The starting design is a nanobody (VHH) directed at a STAS domain-containing protein from Spongiibacteraceae. All structures and outcomes here are predictions, with no experimental measurements behind them.

Target sequence: MIAGKILAADHQGTFVIKLVGDVRLTLCTTIDDYFDTMFCCTNFVGVVIDLSAVEGIDSTSLGLLAKLAIRAKRTYQLMPIVWCPNPDILRLLESMGFHQIFDIREALELTNEELDELAVKAADEASTRSKIIEAHRVLMNMNEKNRETFASLMSTLETC

Starting design: QVQLVESGGRLVQTGGSLRLSCAASGDTFSSLNMGWFRQAPGKEREFVAAINSDGAIKYYADSVAGRFTISRDNAKNTVALQMNSLKPEDTAIYYCAAGRRRFQRGTADYWGQGTQVTVSS

Predicted starting complex, target first:
Amino acid sequence: MIAGKILAADHQGTFVIKLVGDVRLTLCTTIDDYFDTMFCCTNFVGVVIDLSAVEGIDSTSLGLLAKLAIRAKRTYQLMPIVWCPNPDILRLLESMGFHQIFDIREALELTNEELDELAVKAADEASTRSKIIEAHRVLMNMNEKNRETFASLMSTLETC
Amino acid sequence: QVQLVESGGRLVQTGGSLRLSCAASGDTFSSLNMGWFRQAPGKEREFVAAINSDGAIKYYADSVAGRFTISRDNAKNTVALQMNSLKPEDTAIYYCAAGRRRFQRGTADYWGQGTQVTVSS
């Protein structure tokens, strides 16, 4: 299993963000900070999330992706594309309702893609915990199934 | 302020190939997403294919994936749709479209007048 990493490119305001390998909460600050940077770009016109090289993805990372989609819709009236050819990952996304907030494609054609790997940002324990809580609140607010799925975890996180 | 003119539509036989072209006038072509939509008689206009402004990202409707190829030439201000393995269901008026944003169902800033494609049995 490949250690998780994030690569990105800006194609004239259409951003491609590629997640690779085992994408875990240790990347949550890197992911969230890049999304903030992307939305501050004056030329922003779209985003493609490339999950074609993902081997595993945790609920914190999924929550941050959901946060991205909600912000893109609210601020720009845009639905991001997710490229997800892996049927196991696709089933996970659909189980959380992601087909309602993303344009999920099993096939997409990307040409001449040169991506830059994002440097992993160190974050203190409190900041990381806060992002984990926020990510799960976003998931829970999407639908009742997600609320039930994460209720016990959220109770534990908010008590500690 | 962008004008789009389609060409190349004609009658072809099932299984045949056809290349549509769209010429754009105006000086913003290289900053626009380009695409093709189609409308069969009695149906809503539907998305066919799109290509982003620098050509790196191409999207296709499921019904045409693997058969149609979109391309663009920013030096000539043209976008093309290569259509292979044509079926009678592909019969429609094909519209060139342009916009600053990626096309989401039914949205584009500029439209051409359309070119008729008819696929016979």

Numbering runs sequentially along each chain and follows no antibody scheme. The binder sits on the target mainly through two loops. CDR2 runs alongside a target strand, with binder A56 and K58 pairing backbone to backbone with target T111 and E109. Binder I57 and Y59 rest on largely nonpolar strand residues, while S53 and D54 hydrogen-bond to target Q12 and H11. From CDR3, R101, R102 and Q104 reach the target backbone between Y76 and M79.

## Trial 1: I57L

I57L, in CDR2, scores far below the starting design. The isoleucine fits against target T14, V16 and L110, and with leucine the binder has no reliably predicted placement. The two residues are similar in size and hydrophobicity, so the site probably depends on shape, favoring isoleucine's branch close to the backbone. I57 stays.

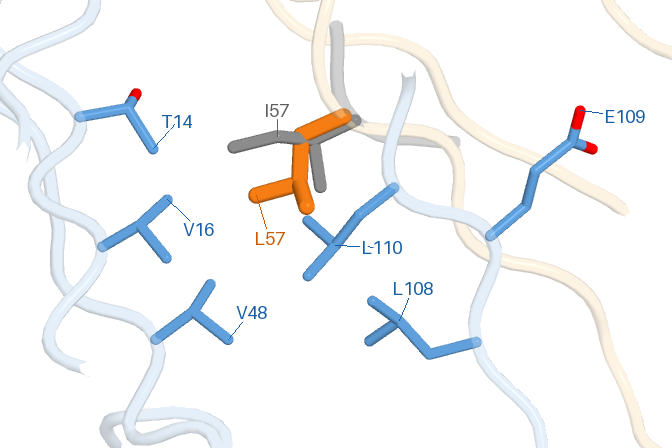
I57L beside target T14, V16 and L110, with the old side chain in gray, the new one in orange and target residues in blue. These views use one predicted model apiece and draw its polar contacts as dashes; the text counts only contacts that most of the models share.

## Trial 2: F103L

The CDR3 change F103L is predicted to be strongly deleterious and is dropped. Binder F103 has no consistent contact with the target, yet the leucine variant cannot be positioned with confidence. The contacts do not explain this result, though an effect on the loop's conformation is possible.

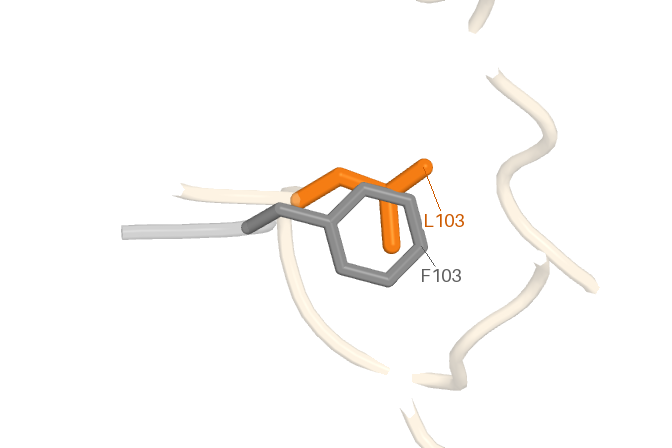
F103L, with no target residue close enough to be drawn.

## Trial 3: Y59N

With Y59N in CDR2, the binder scores far below the starting design. The tyrosine lies against target I81 and L108, both nonpolar strand residues, whereas asparagine gives no dependable model of the complex. A short, polar amide is probably unable to cover this patch as the ring does. Y59 is retained.

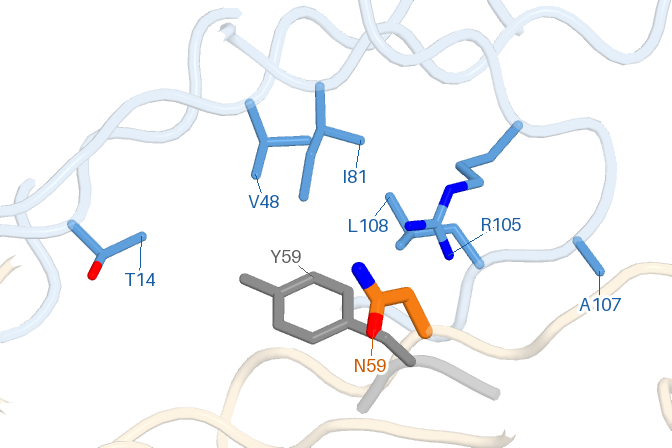
Y59N among target residues including V48, I81, R105 and L108.

## Trial 4: R102Y

R102Y, in CDR3, is predicted to be beneficial and gives the best design so far. The arginine forms a salt bridge with target D103 but also sits near the positive charge of target R105. Tyrosine keeps the contact with target I81 and a hydrogen bond to the M79 backbone, and adds packing against G46, V47 and L78 and a bond to the V47 backbone.

Elsewhere, binder Y60 gains a backbone pairing with target A107, while binder R101 and Q104 lose touch with target L78 and Q104 gives up its bond to Q77. Broader packing and relief of charge repulsion plausibly outweigh these losses and that of the salt bridge.

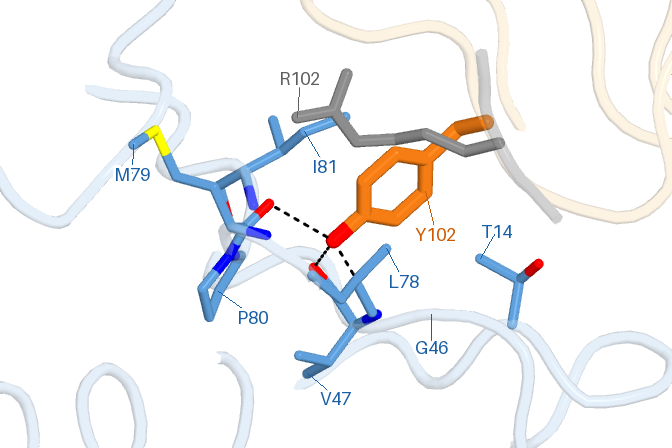
R102Y with target G46, V47, L78, M79 and I81.

## Trial 5: Q104H

Q104H, in CDR3, scores below the best design so far and is set aside. Glutamine leans on target M79 and hydrogen-bonds to its backbone, whereas histidine lies against L78 without that bond. Binder Y60 also trades its backbone bond to target A107 for one to R105. The flexible amide seems better able to reach the target backbone than the ring.

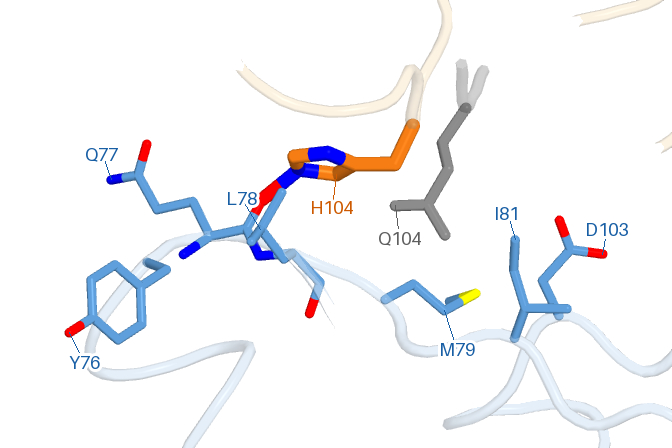
Q104H near target Q77, L78 and M79.

## Trial 6: Q104Y

At the same position, Q104Y is predicted to be deleterious. Tyrosine preserves the packing against target M79 but not the hydrogen bond to its backbone. Both ring substitutions lose this bond, which suggests that packing alone does not replace it. Q104 stays.

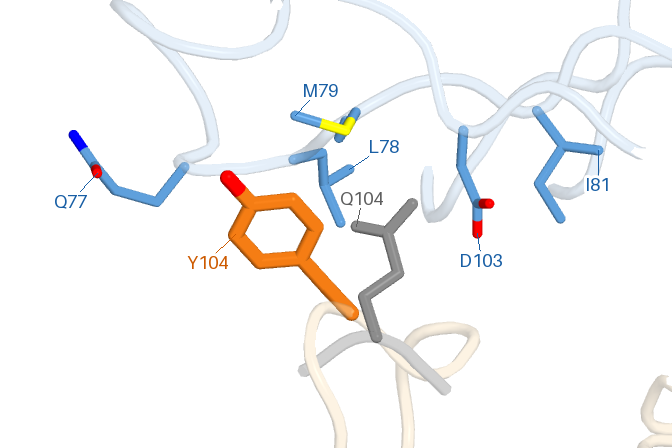
Q104Y alongside target L78, M79, I81 and D103.

## Trial 7: D54Y

The CDR2 change D54Y scores far below the best design so far and is rejected. Aspartate sits against target H11 and hydrogen-bonds to it, while the tyrosine variant has no well-defined position on the target. A compact carboxylate is a natural partner for histidine, and the bulky ring may both remove that pairing and crowd the site.

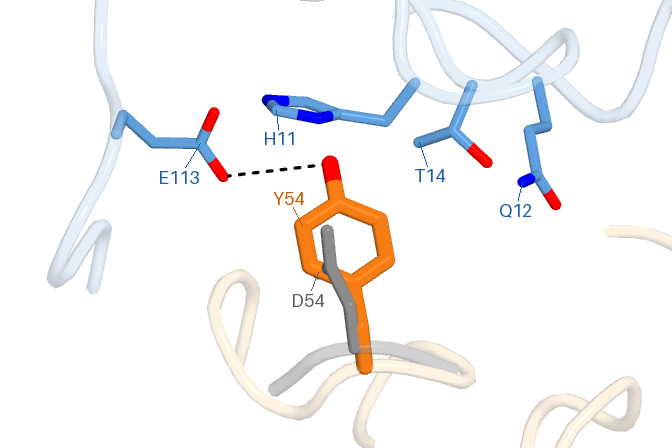
D54Y with target H11, Q12, T14 and E113.

## Trial 8: F103L

F103L, now made on the design carrying R102Y, scores above the best design so far and is carried forward. Phenylalanine only grazes target R105, and leucine makes no consistent target contact. The gains lie elsewhere: binder D54 meets target Q12, binder R101 returns to target L78, and the binder Y60 backbone bonds to target R105, although binder Y59 loses contact with that arginine.

Leucine may help indirectly by letting the loops settle. The same change is strongly deleterious in trial 2, so its predicted effect depends on the neighbor at position 102.

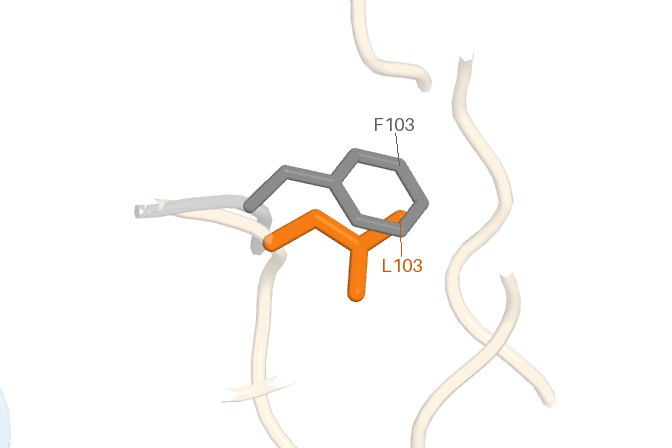
F103L in CDR3, with no target residue near enough to appear.

## Trial 9: Q104H

On the design carrying R102Y and F103L, Q104H is predicted to be strongly deleterious. Glutamine here bonds to target D103 as well as the M79 backbone, whereas histidine only brushes target D103 and R105. Despite some new packing elsewhere, binder Y102 loses its backbone pairing with target V45, and binder T107 leaves target L78. The penalty exceeds that in trial 5, perhaps because glutamine now supports a wider network. Q104 is retained.

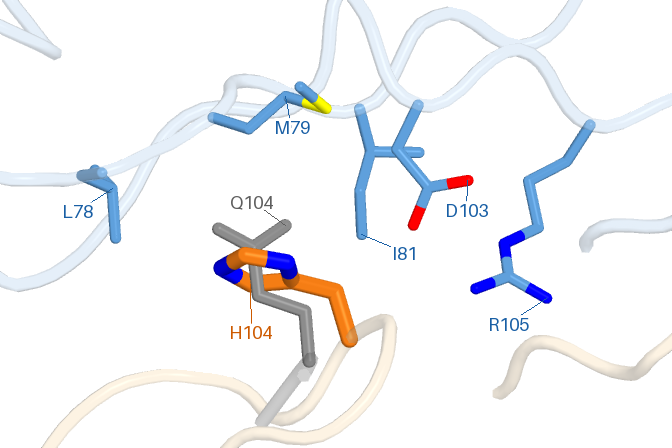
Q104H beside target L78, M79, D103 and R105.

## Trial 10: D54S

D54S scores below the best design so far and is not kept. Aspartate hydrogen-bonds to target H11 and rests against Q12, while serine scarcely reaches either. Binder R101 also moves its hydrogen bond from the backbone of target Y76 to that of F44. Taken with D54Y, this suggests that the H11 bond is useful and that a small replacement disturbs the site less than a large one.

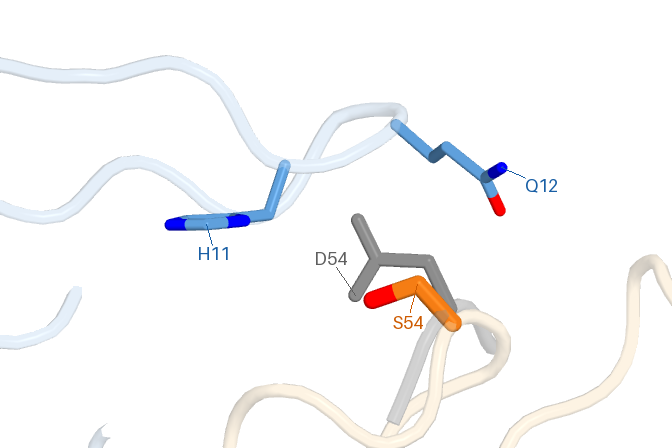
D54S next to target H11 and Q12.

## Trial 11: I57N

The prediction for I57N is strongly deleterious, so isoleucine remains. It nestles among target H11, T14, V16 and L110, and with asparagine no trustworthy binding arrangement emerges. Burying an amide against valine and leucine is likely to be costly. Since leucine also fares badly at this position, the site appears to need both nonpolar character and a particular shape.

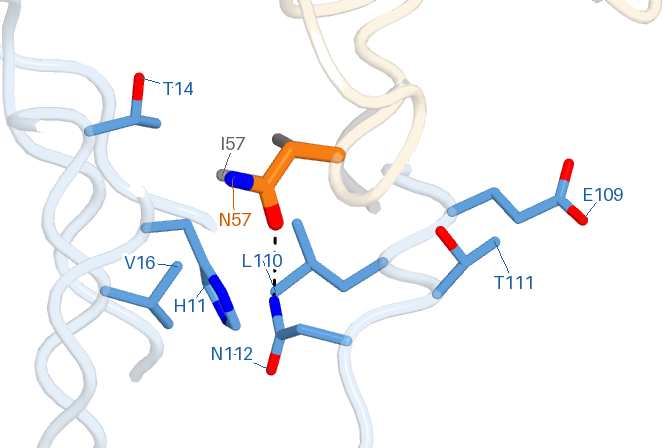
I57N among target H11, T14, V16 and L110.

## Trial 12: N33E

N33E, in CDR1, scores below the best design so far and is discarded. Both side chains make only glancing contact with target T14 and V45. Binder I57 and Y59 gain some packing, but hydrogen bonds are lost from binder Y60 to target R105 and from binder R101 to target Y76. A longer, charged side chain without a partner may shift the surrounding loops, though its own contacts do not settle the cause.

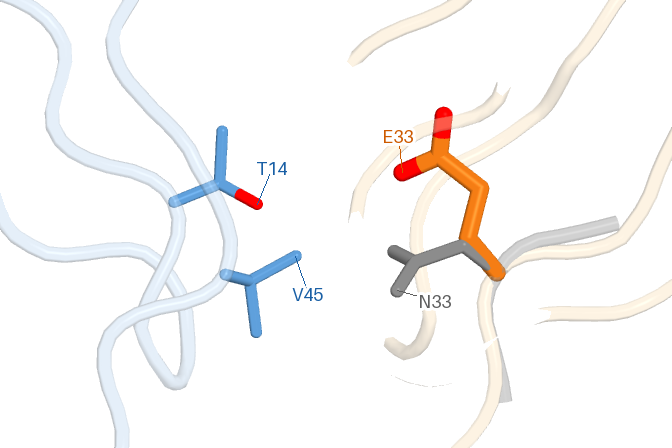
N33E near target T14 and V45.

## Trial 13: R101G

With R101G in CDR3, the design scores far below the best design so far. Arginine stretches across target L78 and bonds to the Y76 backbone, while glycine is left with a marginal contact to target V45. Neighboring binder Y102 also loses hydrogen bonds to the backbone of target V45 and I81. Removing the long side chain and adding flexibility probably loosens this part of the loop. R101 stays.

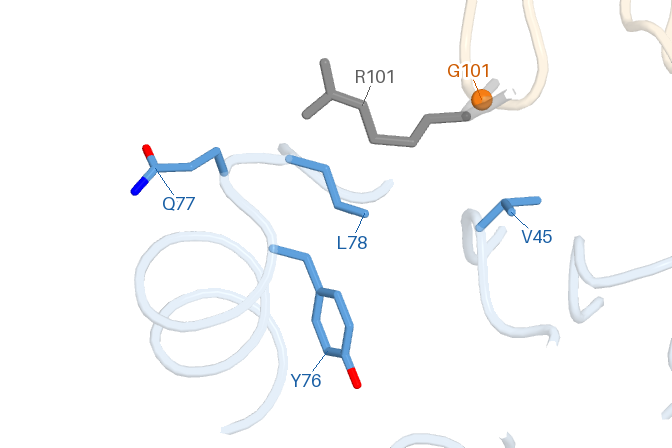
R101G with target V45, Y76, Q77 and L78.

## Trial 14: N33S

N33S is predicted to be beneficial and joins R102Y and F103L in the best design so far. Asparagine skims target T14 and V45, and serine skims only V45. The larger difference is at binder R101, which now lies against target V45 and Y76 and bonds to the backbone of F44 in place of Y76. A smaller residue at position 33 may leave room for this arrangement, which would also fit the poorer result with the longer glutamate.

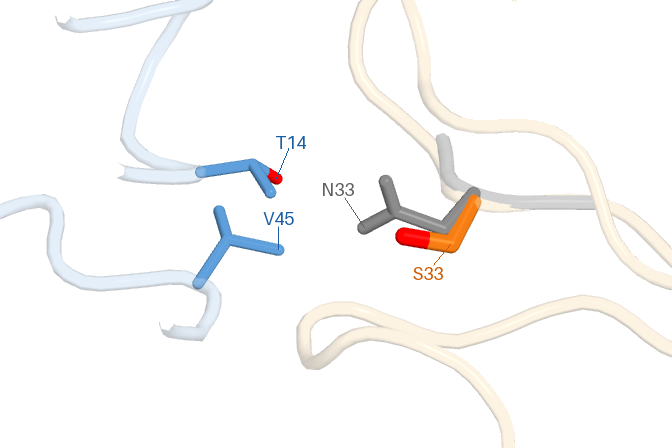
N33S beside target T14 and V45.

## Trial 15: S53D

S53D, in CDR2, scores far below the best design so far and is dropped. Serine hydrogen-bonds to target Q12, whereas aspartate hardly engages H11 or Q12. The disruption spreads, as binder D54 loses its hydrogen bond to target H11 and binder A56 and I57 lose their packing against it. A second negative charge directly beside D54 may distort the turn that presents these residues.

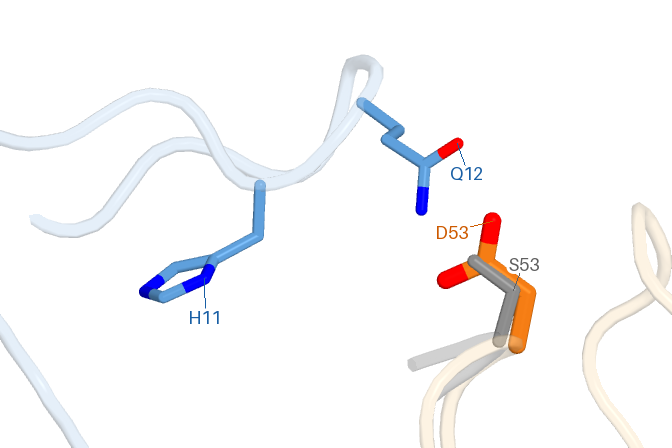
S53D alongside target H11 and Q12.

## Trial 16: N52H

The CDR2 change N52H is predicted to be strongly deleterious and is not carried forward. Asparagine only lightly contacts target H11 and T14, while histidine presses against T14 and hydrogen-bonds to it. However, binder I57 loses target V16, binder Y59 loses target L108, and binder Y60 loses its backbone pairing with target A107. The larger ring seems to gain its own contact by displacing more valuable ones.

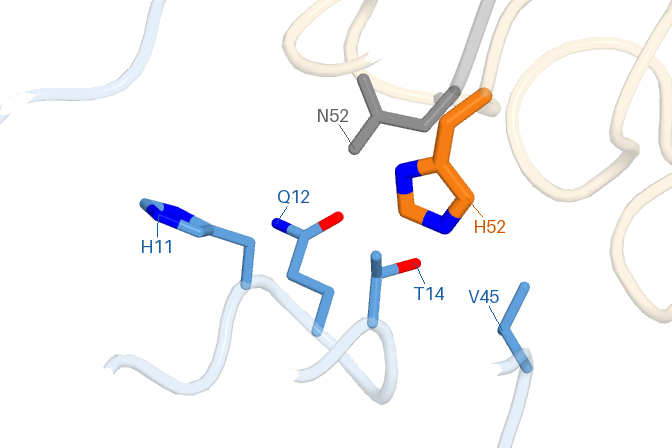
N52H with target H11, Q12, T14 and V45.

## The final design

The best design overall comes from trial 14 and carries N33S, R102Y and F103L. It scores far above the starting design, and its interface is predicted with confidence.

Final design: QVQLVESGGRLVQTGGSLRLSCAASGDTFSSLSMGWFRQAPGKEREFVAAINSDGAIKYYADSVAGRFTISRDNAKNTVALQMNSLKPEDTAIYYCAAGRRYLQRGTADYWGQGTQVTVSS

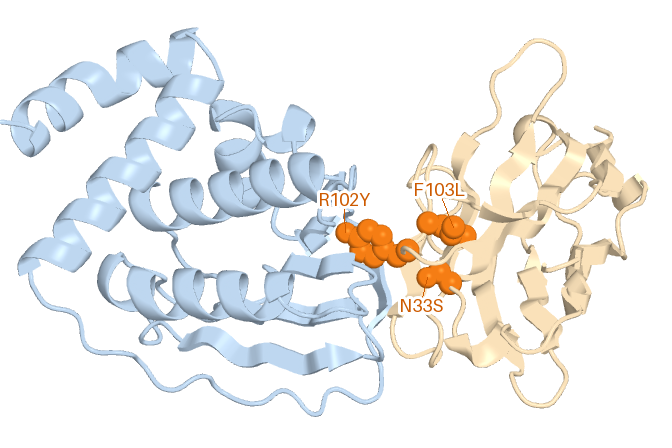
The whole final complex, with the target in pale blue, the binder in pale orange and the side chains that differ from the start as orange spheres.

## What this target wants from a binder

The predictions favor a binder that pairs its backbone with the target's, through positions 56, 58 and 60 against target T111, E109 and A107, and covers the adjacent nonpolar surface. That calls for isoleucine at 57, against target T14, V16 and L110, and a large ring such as tyrosine at 59, over target I81 and L108. At the CDR2 turn, compact hydrogen-bonding residues are preferred, with S53 facing target Q12 and D54 facing target H11.

In CDR3, the favored side chains combine packing with hydrogen bonds to the target backbone. A long arginine at 101 reaches target F44, V45, Y76 and L78, tyrosine at 102 sits among target G46, V47, L78 and I81, and glutamine at 104 links target M79 and D103. Serine at 33 and leucine at 103 appear to help indirectly, the leucine only once tyrosine occupies 102.

The predictions disfavor altered branching at 57, a small polar residue at 57 or 59, added bulk at 52, an acidic residue at 33 or 53, loss of the aspartate at 54, glycine at 101 and rings at 104. A new local contact is not expected to improve binding if it costs the packing and backbone pairing around it.